Interviewer: The target is a putative bacterial metallo-hydrolase: MKQCSGLVVETITNGPFVENCYLVADPITRKAILIDPGDEEDRIADKVKQANVQVVEIVNTHGHIDHAGAVASLKRLLDVPFAIHPGDRGWLEHLGSSAVAFGLSPRPTPEVDRDLEHGQTLMVGEVKGIVLHTPGHTEGGCCFYFPEPRAVFVGDTLFAGSIGRTDLPGGSSSTLLRSIQEHLLTLDDDVVVYSGHGPTTDIGTERRSNPFLRPGGPIFF

The starting design is a 65-residue minibinder: SFDEKAEKFFKEFVKNLKRELELISDPEDKLKLLAYYFRKFKKFSKIYPKVGKKFRKKFLKIIKL

This is the structural model for those sequences.
């Protein structure tokens, strides 16, 4: 597990889309949240057991199948509630048809126990985080920002050297760029970015070097 | 060899996916296209696992949702 000043973060890269699920724990209380469990629910549950933490909630950055495909199973396996922004409930309702289309085993729609909203406090034990509504990849896309640990979990909003695609249903390039500019690029340079795919990065690096964030840079679909 | 022919096929397969994505404007049709290519890549990777592994990263970068 990687420590980020008051949090312990385990990246559980999973499934055929090579998606990053995050187990995020307060090392003092040993309470944790699980972010974006996409697939391989038994392996994710084993990782939670091996970490010797109490997962108290599953929270999703967005509702695409590679991020939400294991939520229903893990709610049952861990007996925990699930939160997502209401703008992505449509993606959850279509998990079953998405699984058929991609040739995957069945993905039941998880019951949503709590709606995320912008500015909402998100606790990991005693560690305070903030929900940021960052639409554009999906309508309900969110980031989870933890100021004191200097960490932000961004799903598919921002990647090392790229941004989320905006050409699928509910996507908007102008909306995503505005979300990044207003809610991510305003954070301090040293805030570590945990993306839904690929390696970690930080806000300073992406502000300086991400070609999609420069004027006249590439437009993603 | 069969592997060399499979490599050429996978290169063209990825190239065609990129081209078709640029040509399709409707978001629902793009999602259907991604799903179709994902199923085809999975099938070919079972037949040619070494070649499929070689192209997996490039393919997934395009297909990631």
């Amino acid at each position: 597990m990687k420590q980020c000043s008051g949090l312990v973060v385990e990246t559980i890269t999973n499934g055929p889309f090579v998606e990053n699920c995050y187990l995020v724990a307060d090392p003092i209380t040993r309470k944790a949240i699980l972010i974006d469990p996409g697939d391989e629910e038994d392996r994710i549950a084993d990782k939670v057991k091996q970490a010797n933490v109490q997962v108290v909630e599953i929270v999703n950055t967005h509702g695409h199948i590679d991020h939400a495909g294991a939520v229903a199973s893990l709610k049952r396996l861990l007996d925990v509630p699930f939160a997502i922004h209401p703008g992505d409930r449509g993606w959850l309702e279509h998990l079953g048809s998405s699984a058929v289309a991609f040739g995957l085993s069945p993905r039941p729609t998880p019951e949503v126990d709590r709606d995320l909203e912008h500015g909402q406090t998100l606790m990991v034990g005693e560690v305070k985080g903030i929900v940021l509504h960052t639409p554009g990849h999906t309508e309900g896309g969110c980031c989870f920002y933890f100021p004191e640990p200097r960490a932000v979990f961004v799903g598919d909003t921002l990647f090392a050297g790229s941004i989320g695609r905006t050409d699928l249903p509910g996507g908007s390039s102008s909306t995503l760029l505005r979300s990044i500019q207003e809610h991510l690029l305003t954070l301090d340079d040293d805030v570590v970015v945990y993306s839904g795919h690929g390696p970690t990065t930080d806000i300073g690096t992406e502000r300086r070097s991400n070609p999609f964030l420069r004027p006249g840079g590439p437009i993603f679909f | 060899s069969f592997d060399e022919k499979a490599e050429k096929f996978f290169k063209e397969f990825v190239k065609n996916l990129k081209r078709e994505l640029e040509l399709i404007s409707d978001p629902e049709d793009k999602l259907k296209l991604l799903a179709y290519y994902f199923r085809k890549f999975k099938k070919f990777s079972k037949i040619y696992p070494k070649v499929g592994k070689k192209f997996r990263k490039k393919f997934l970068k395009i297909i990631k949702l």

Where do they meet?

Designer: The binder's second helix lies against a largely hydrophobic target surface that includes F17, W91, F102 and L168. Its C-terminal tail reaches toward target H64, H137 and R165. All structures and outcomes here come from computation, with no affinity measured.

Interviewer: What does A35L+L65N do?

Designer: It is predicted to be strongly deleterious. Binder A35 originally rests against target A101 and F102, and the terminal L65 against target F17, H64, D66 and F102. The variant has no reliable placement, so crowding at 35 and lost hydrophobic contact at 65 are only possibilities.

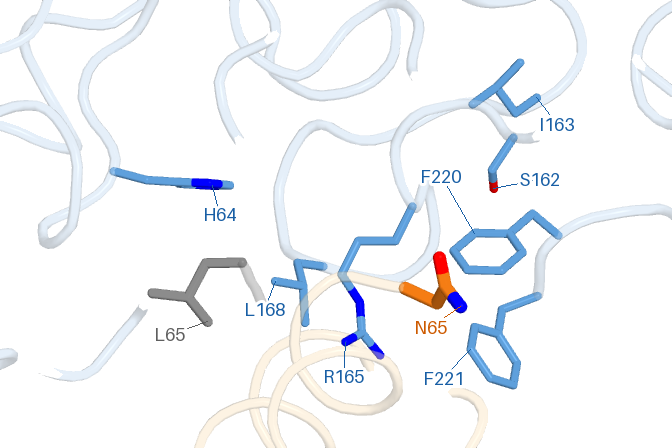
L65N is overlaid on the earlier pose near target H64, R165 and L168, with the old side chain gray, the new orange and the target blue. In every panel, a dashed line is a polar contact in that particular model; only those that persist from model to model count as bonds in the text.

Interviewer: And L21E+F38Y+R39K+I62T?

Designer: It underperforms the start in silico. E21, in the binder's first helix, forms a salt bridge with target R165 but sits near the like-charged D167. Binder Y38 loses target P16 and L104, K39 loses A101 and G103, and T62 loses a backbone hydrogen bond to R165. These losses may outweigh the gains, which include a bond from binder R56 to target P16.

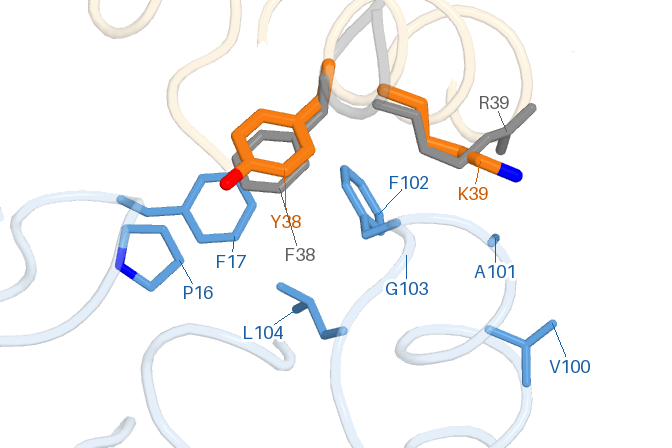
F38Y and R39K are shown by target P16, F17, F102 and L104.

Interviewer: What about L21F+E22W+R39Q+L65H?

Designer: It is expected to hurt badly, so the start remains the current lead. Binder L21 and E22 have little contact to lose, whereas R39 and L65 both touch target F102. The variant's binding mode is too uncertain to blame any one change.

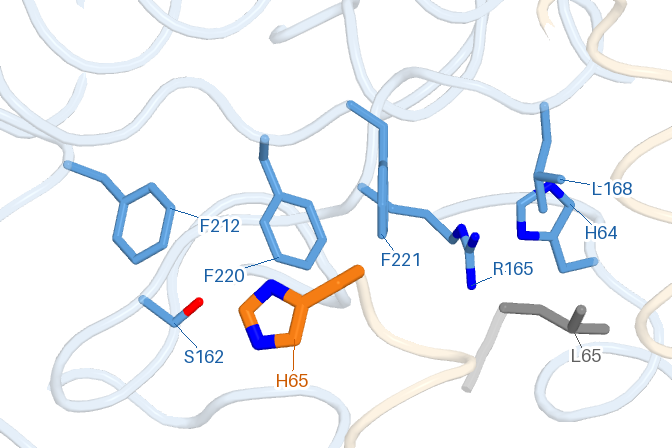
L65H is superimposed on the earlier pose beside target H64, R165 and L168.

Interviewer: How does E28D+K64V fare?

Designer: It outperforms the start in silico and becomes the current lead. The shorter binder D28 only grazes target P169. In the tail, V64 retains target H197 and R165 but loses F159, while L65 trades target F17 and D66 for L168. These contacts don't clearly explain the gain.

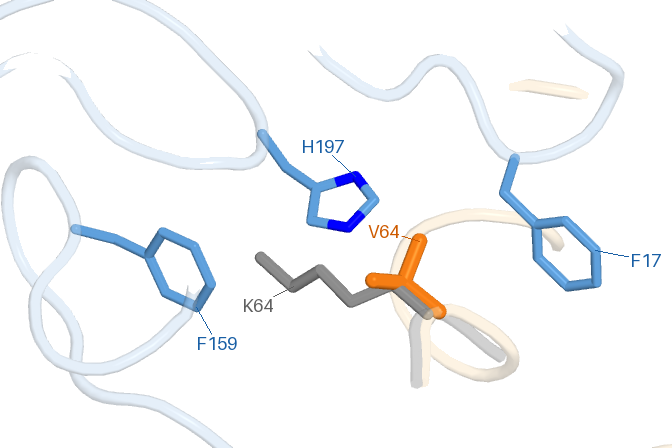
K64V is shown with target F17, F159 and H197.

Interviewer: On that background, F38Y+R39Y+K42Y+I62T?

Designer: It underperforms by a wide margin in silico. Binder Y38 and T62 preserve their contacts, but Y39 and Y42 lose hydrogen bonds to the target backbone at A101 and G103. Target F102 also loses binder residues 31 and 39, so a looser fit around that ring may contribute.

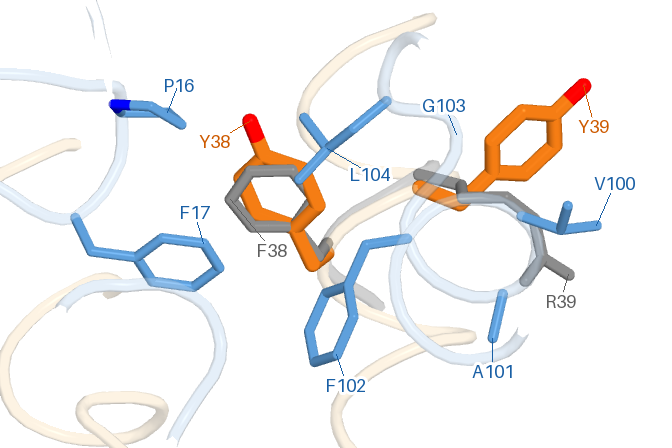
F38Y and R39Y appear alongside target F17, A101, F102 and G103.

Interviewer: What happens with D28I+L34T+R56Q+L65M?

Designer: This is predicted to be beneficial, and the changes carry forward as the current lead. Binder T34 leaves target L168, touches F102 and hydrogen-bonds to R165. The backbone of binder M65 adds bonds to target H62 and D66, perhaps because flexible methionine lets the terminus settle better. In the third helix, L60 and I63 gain target F17, and I63 takes over V64's bond to target R165. Binder I28 and Q56 stay peripheral, but this variant cannot separate the contributions.

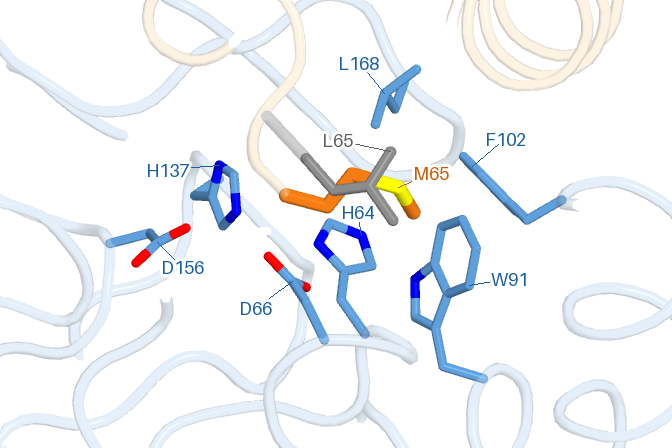
L65M is shown among target H64, D66, F102, H137 and L168.

Interviewer: And K30D+L60M?

Designer: That pair is expected to hurt. Binder K30 forms a salt bridge with target D167, and aspartate puts a like charge there, probably turning attraction into repulsion. Binder M60 also loses target V18 while keeping F17.

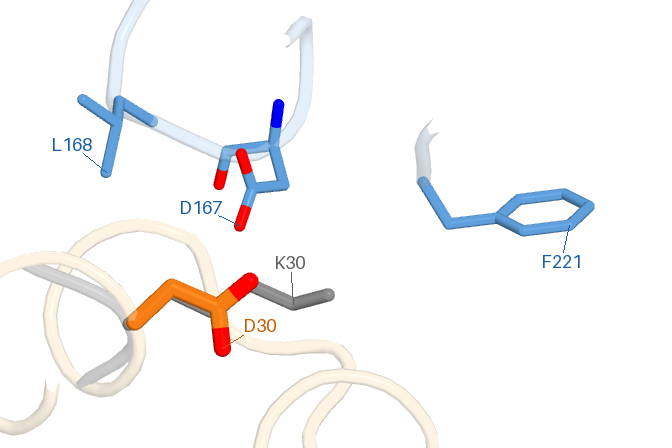
K30D is shown near target D167, L168 and F221.

Interviewer: What of A35M+K42R+L60Q+I63Q?

Designer: The prediction is strongly deleterious, with no dependable bound arrangement. Methionine may crowd target A101 and F102 where the binder's alanine fits. The polar glutamines may also be poor substitutes for binder L60 and I63 against target F17.

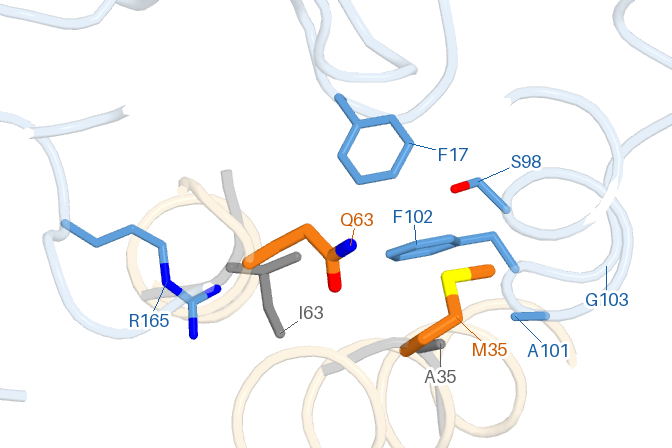
A35M and I63Q are laid onto the earlier pose near target F17, A101, F102 and R165.

Interviewer: How about R39L+K42R?

Designer: It is predicted to be neutral and isn't kept. Both binder positions lose their hydrogen bonds to the target backbone. L39 merely brushes target F102 and G103, while R42 meets P16. Either those bonds matter little or the new contact compensates.

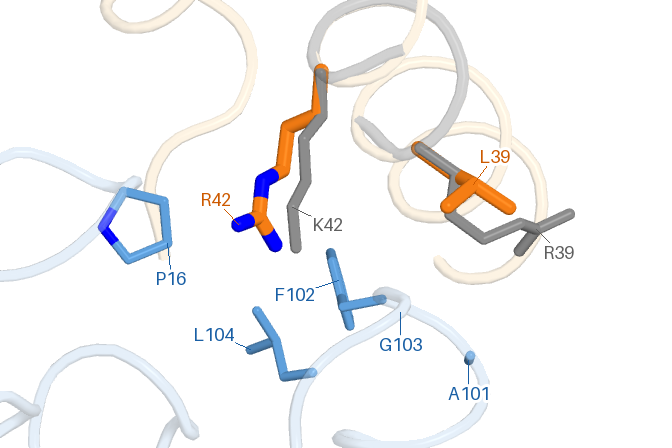
R39L and K42R appear with target P16, A101, F102 and G103.

Interviewer: And L21Y+M65L?

Designer: It underperforms the current lead in silico. Binder Y21 gains a hydrogen bond to target R165. Leucine at 65 touches target F17 and D66, but loses L168 and the backbone bonds to H62, H64 and D66. That fits a preference for methionine, although Y21 could contribute.

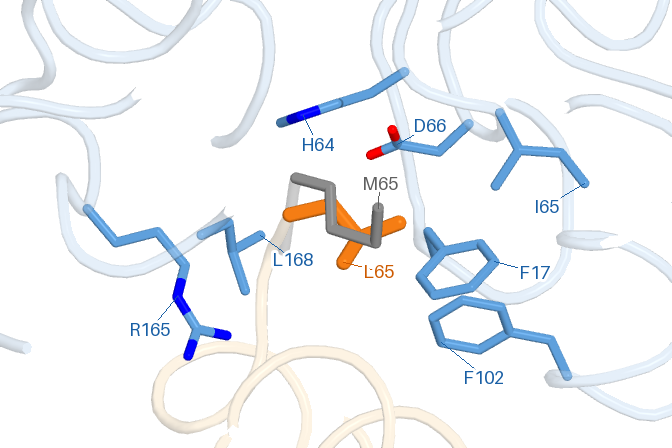
M65L is shown beside target F17, H64, D66, F102 and L168.

Interviewer: What does L21F+F38L do?

Designer: It is expected to hurt greatly. Binder position 21 stays marginal, while L38 keeps target F17 and F102 but misses P16 and L104. Binder R39 also loses target G103. The likelier cause is that leucine cannot span the patch covered by phenylalanine.

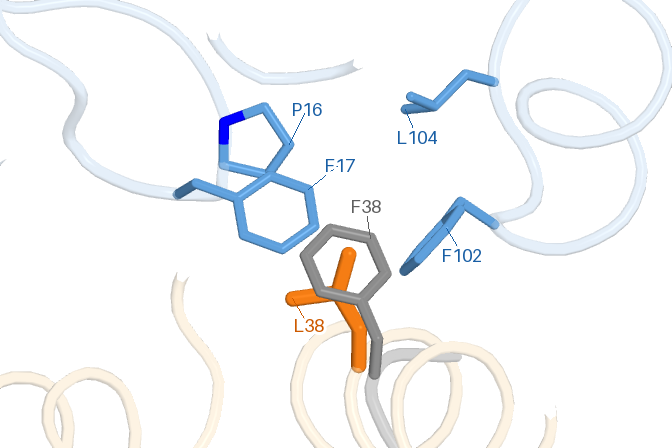
F38L is shown against target P16, F17, F102 and L104.

Interviewer: And K30Y+T34W?

Designer: This variant underperforms severely in silico, and its position on the target is unresolved. Tyrosine cannot reproduce the salt bridge to target D167, and tryptophan may be too large for threonine's place by target F102 and R165.

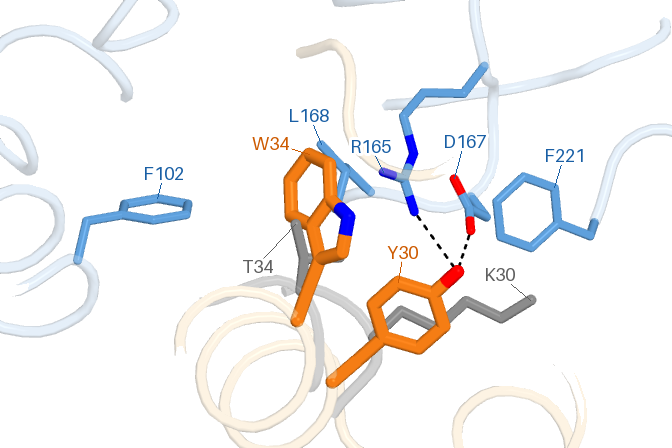
K30Y and T34W appear near target F102, R165 and D167.

Interviewer: How does L21R+L31M compare?

Designer: It is predicted to be deleterious. Binder R21 pairs with target D167 and touches F221, but approaches the positive R165, mirroring glutamate's conflict. Binder M31 retains target W91, F102 and L168. Further away, binder I63 loses target F17, and M65 loses D66 and L168, suggesting a less well seated tail.

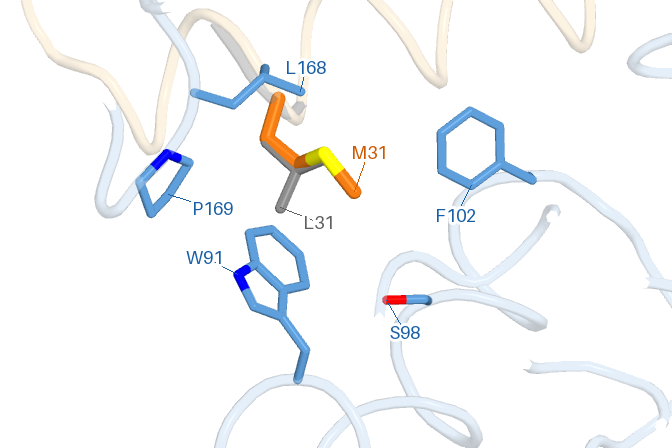
L31M is shown with target W91, F102 and L168.

Interviewer: What about T34W+F38V?

Designer: It is expected to hurt substantially, and no trustworthy complex emerges. Tryptophan removes the binder hydroxyl near target R165, while valine probably covers less of target P16, F17, F102 and L104. Either could be responsible.

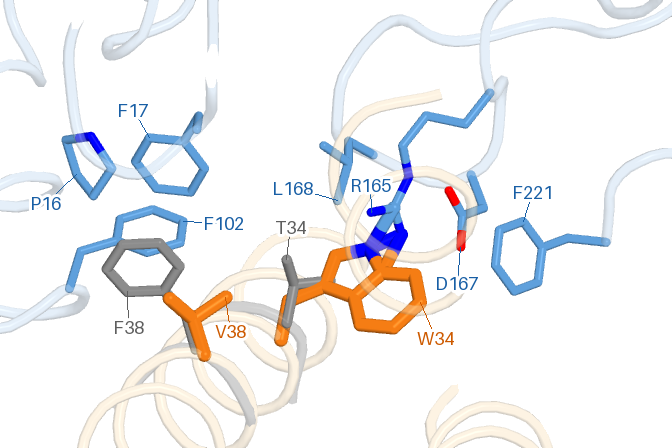
T34W and F38V appear by target P16, F17, F102 and R165.

Interviewer: And L31F+I62Y?

Designer: The prediction is neutral, so the current lead stands. Binder F31 keeps leucine's partners and adds target S98. Binder Y62 gains a backbone bond to target R165 and contact with F221. The extra contacts bring no evident advantage.

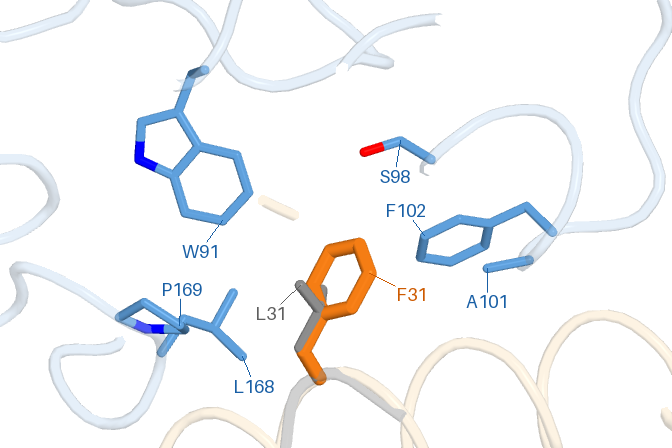
L31F is shown among target W91, S98, F102 and L168.

Interviewer: Which design comes out best overall?

Designer: The one carrying E28I+L34T+R56Q+K64V+L65M, which outperforms the start in silico and has a confidently predicted interface: SFDEKAEKFFKEFVKNLKRELELISDPIDKLKLTAYYFRKFKKFSKIYPKVGKKFQKKFLKIIVM

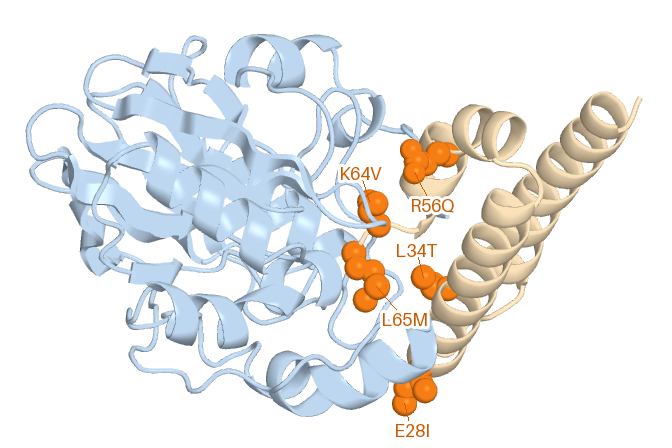
The whole complex shows the target in pale blue and the binder in pale orange, with side chains that differ from the start as orange spheres.

Interviewer: So what does this target want from a binder?

Designer: The changes come in groups, so preferences at single positions are inferences. Along the binder's second helix, the predictions favor a positive residue at 30 facing target D167, a hydrophobe such as leucine or phenylalanine at 31 against W91, and phenylalanine at 38 across target P16, F17, F102 and L104. Between them, compact threonine at 34 and alanine at 35 suit target F102.

Toward the binder's C-terminus, they favor hydrophobes at 60 and 63 against target F17, valine at 64 by H197, and methionine at 65 with its backbone bonded into the target's histidine cluster. Binder positions 39, 42 and 62 tolerate some substitution. The predictions argue against either charge at 21, an acid at 30, tryptophan at 34, bulk at 35, smaller side chains or tyrosine at 38, and polar replacements at 60, 63 and 65.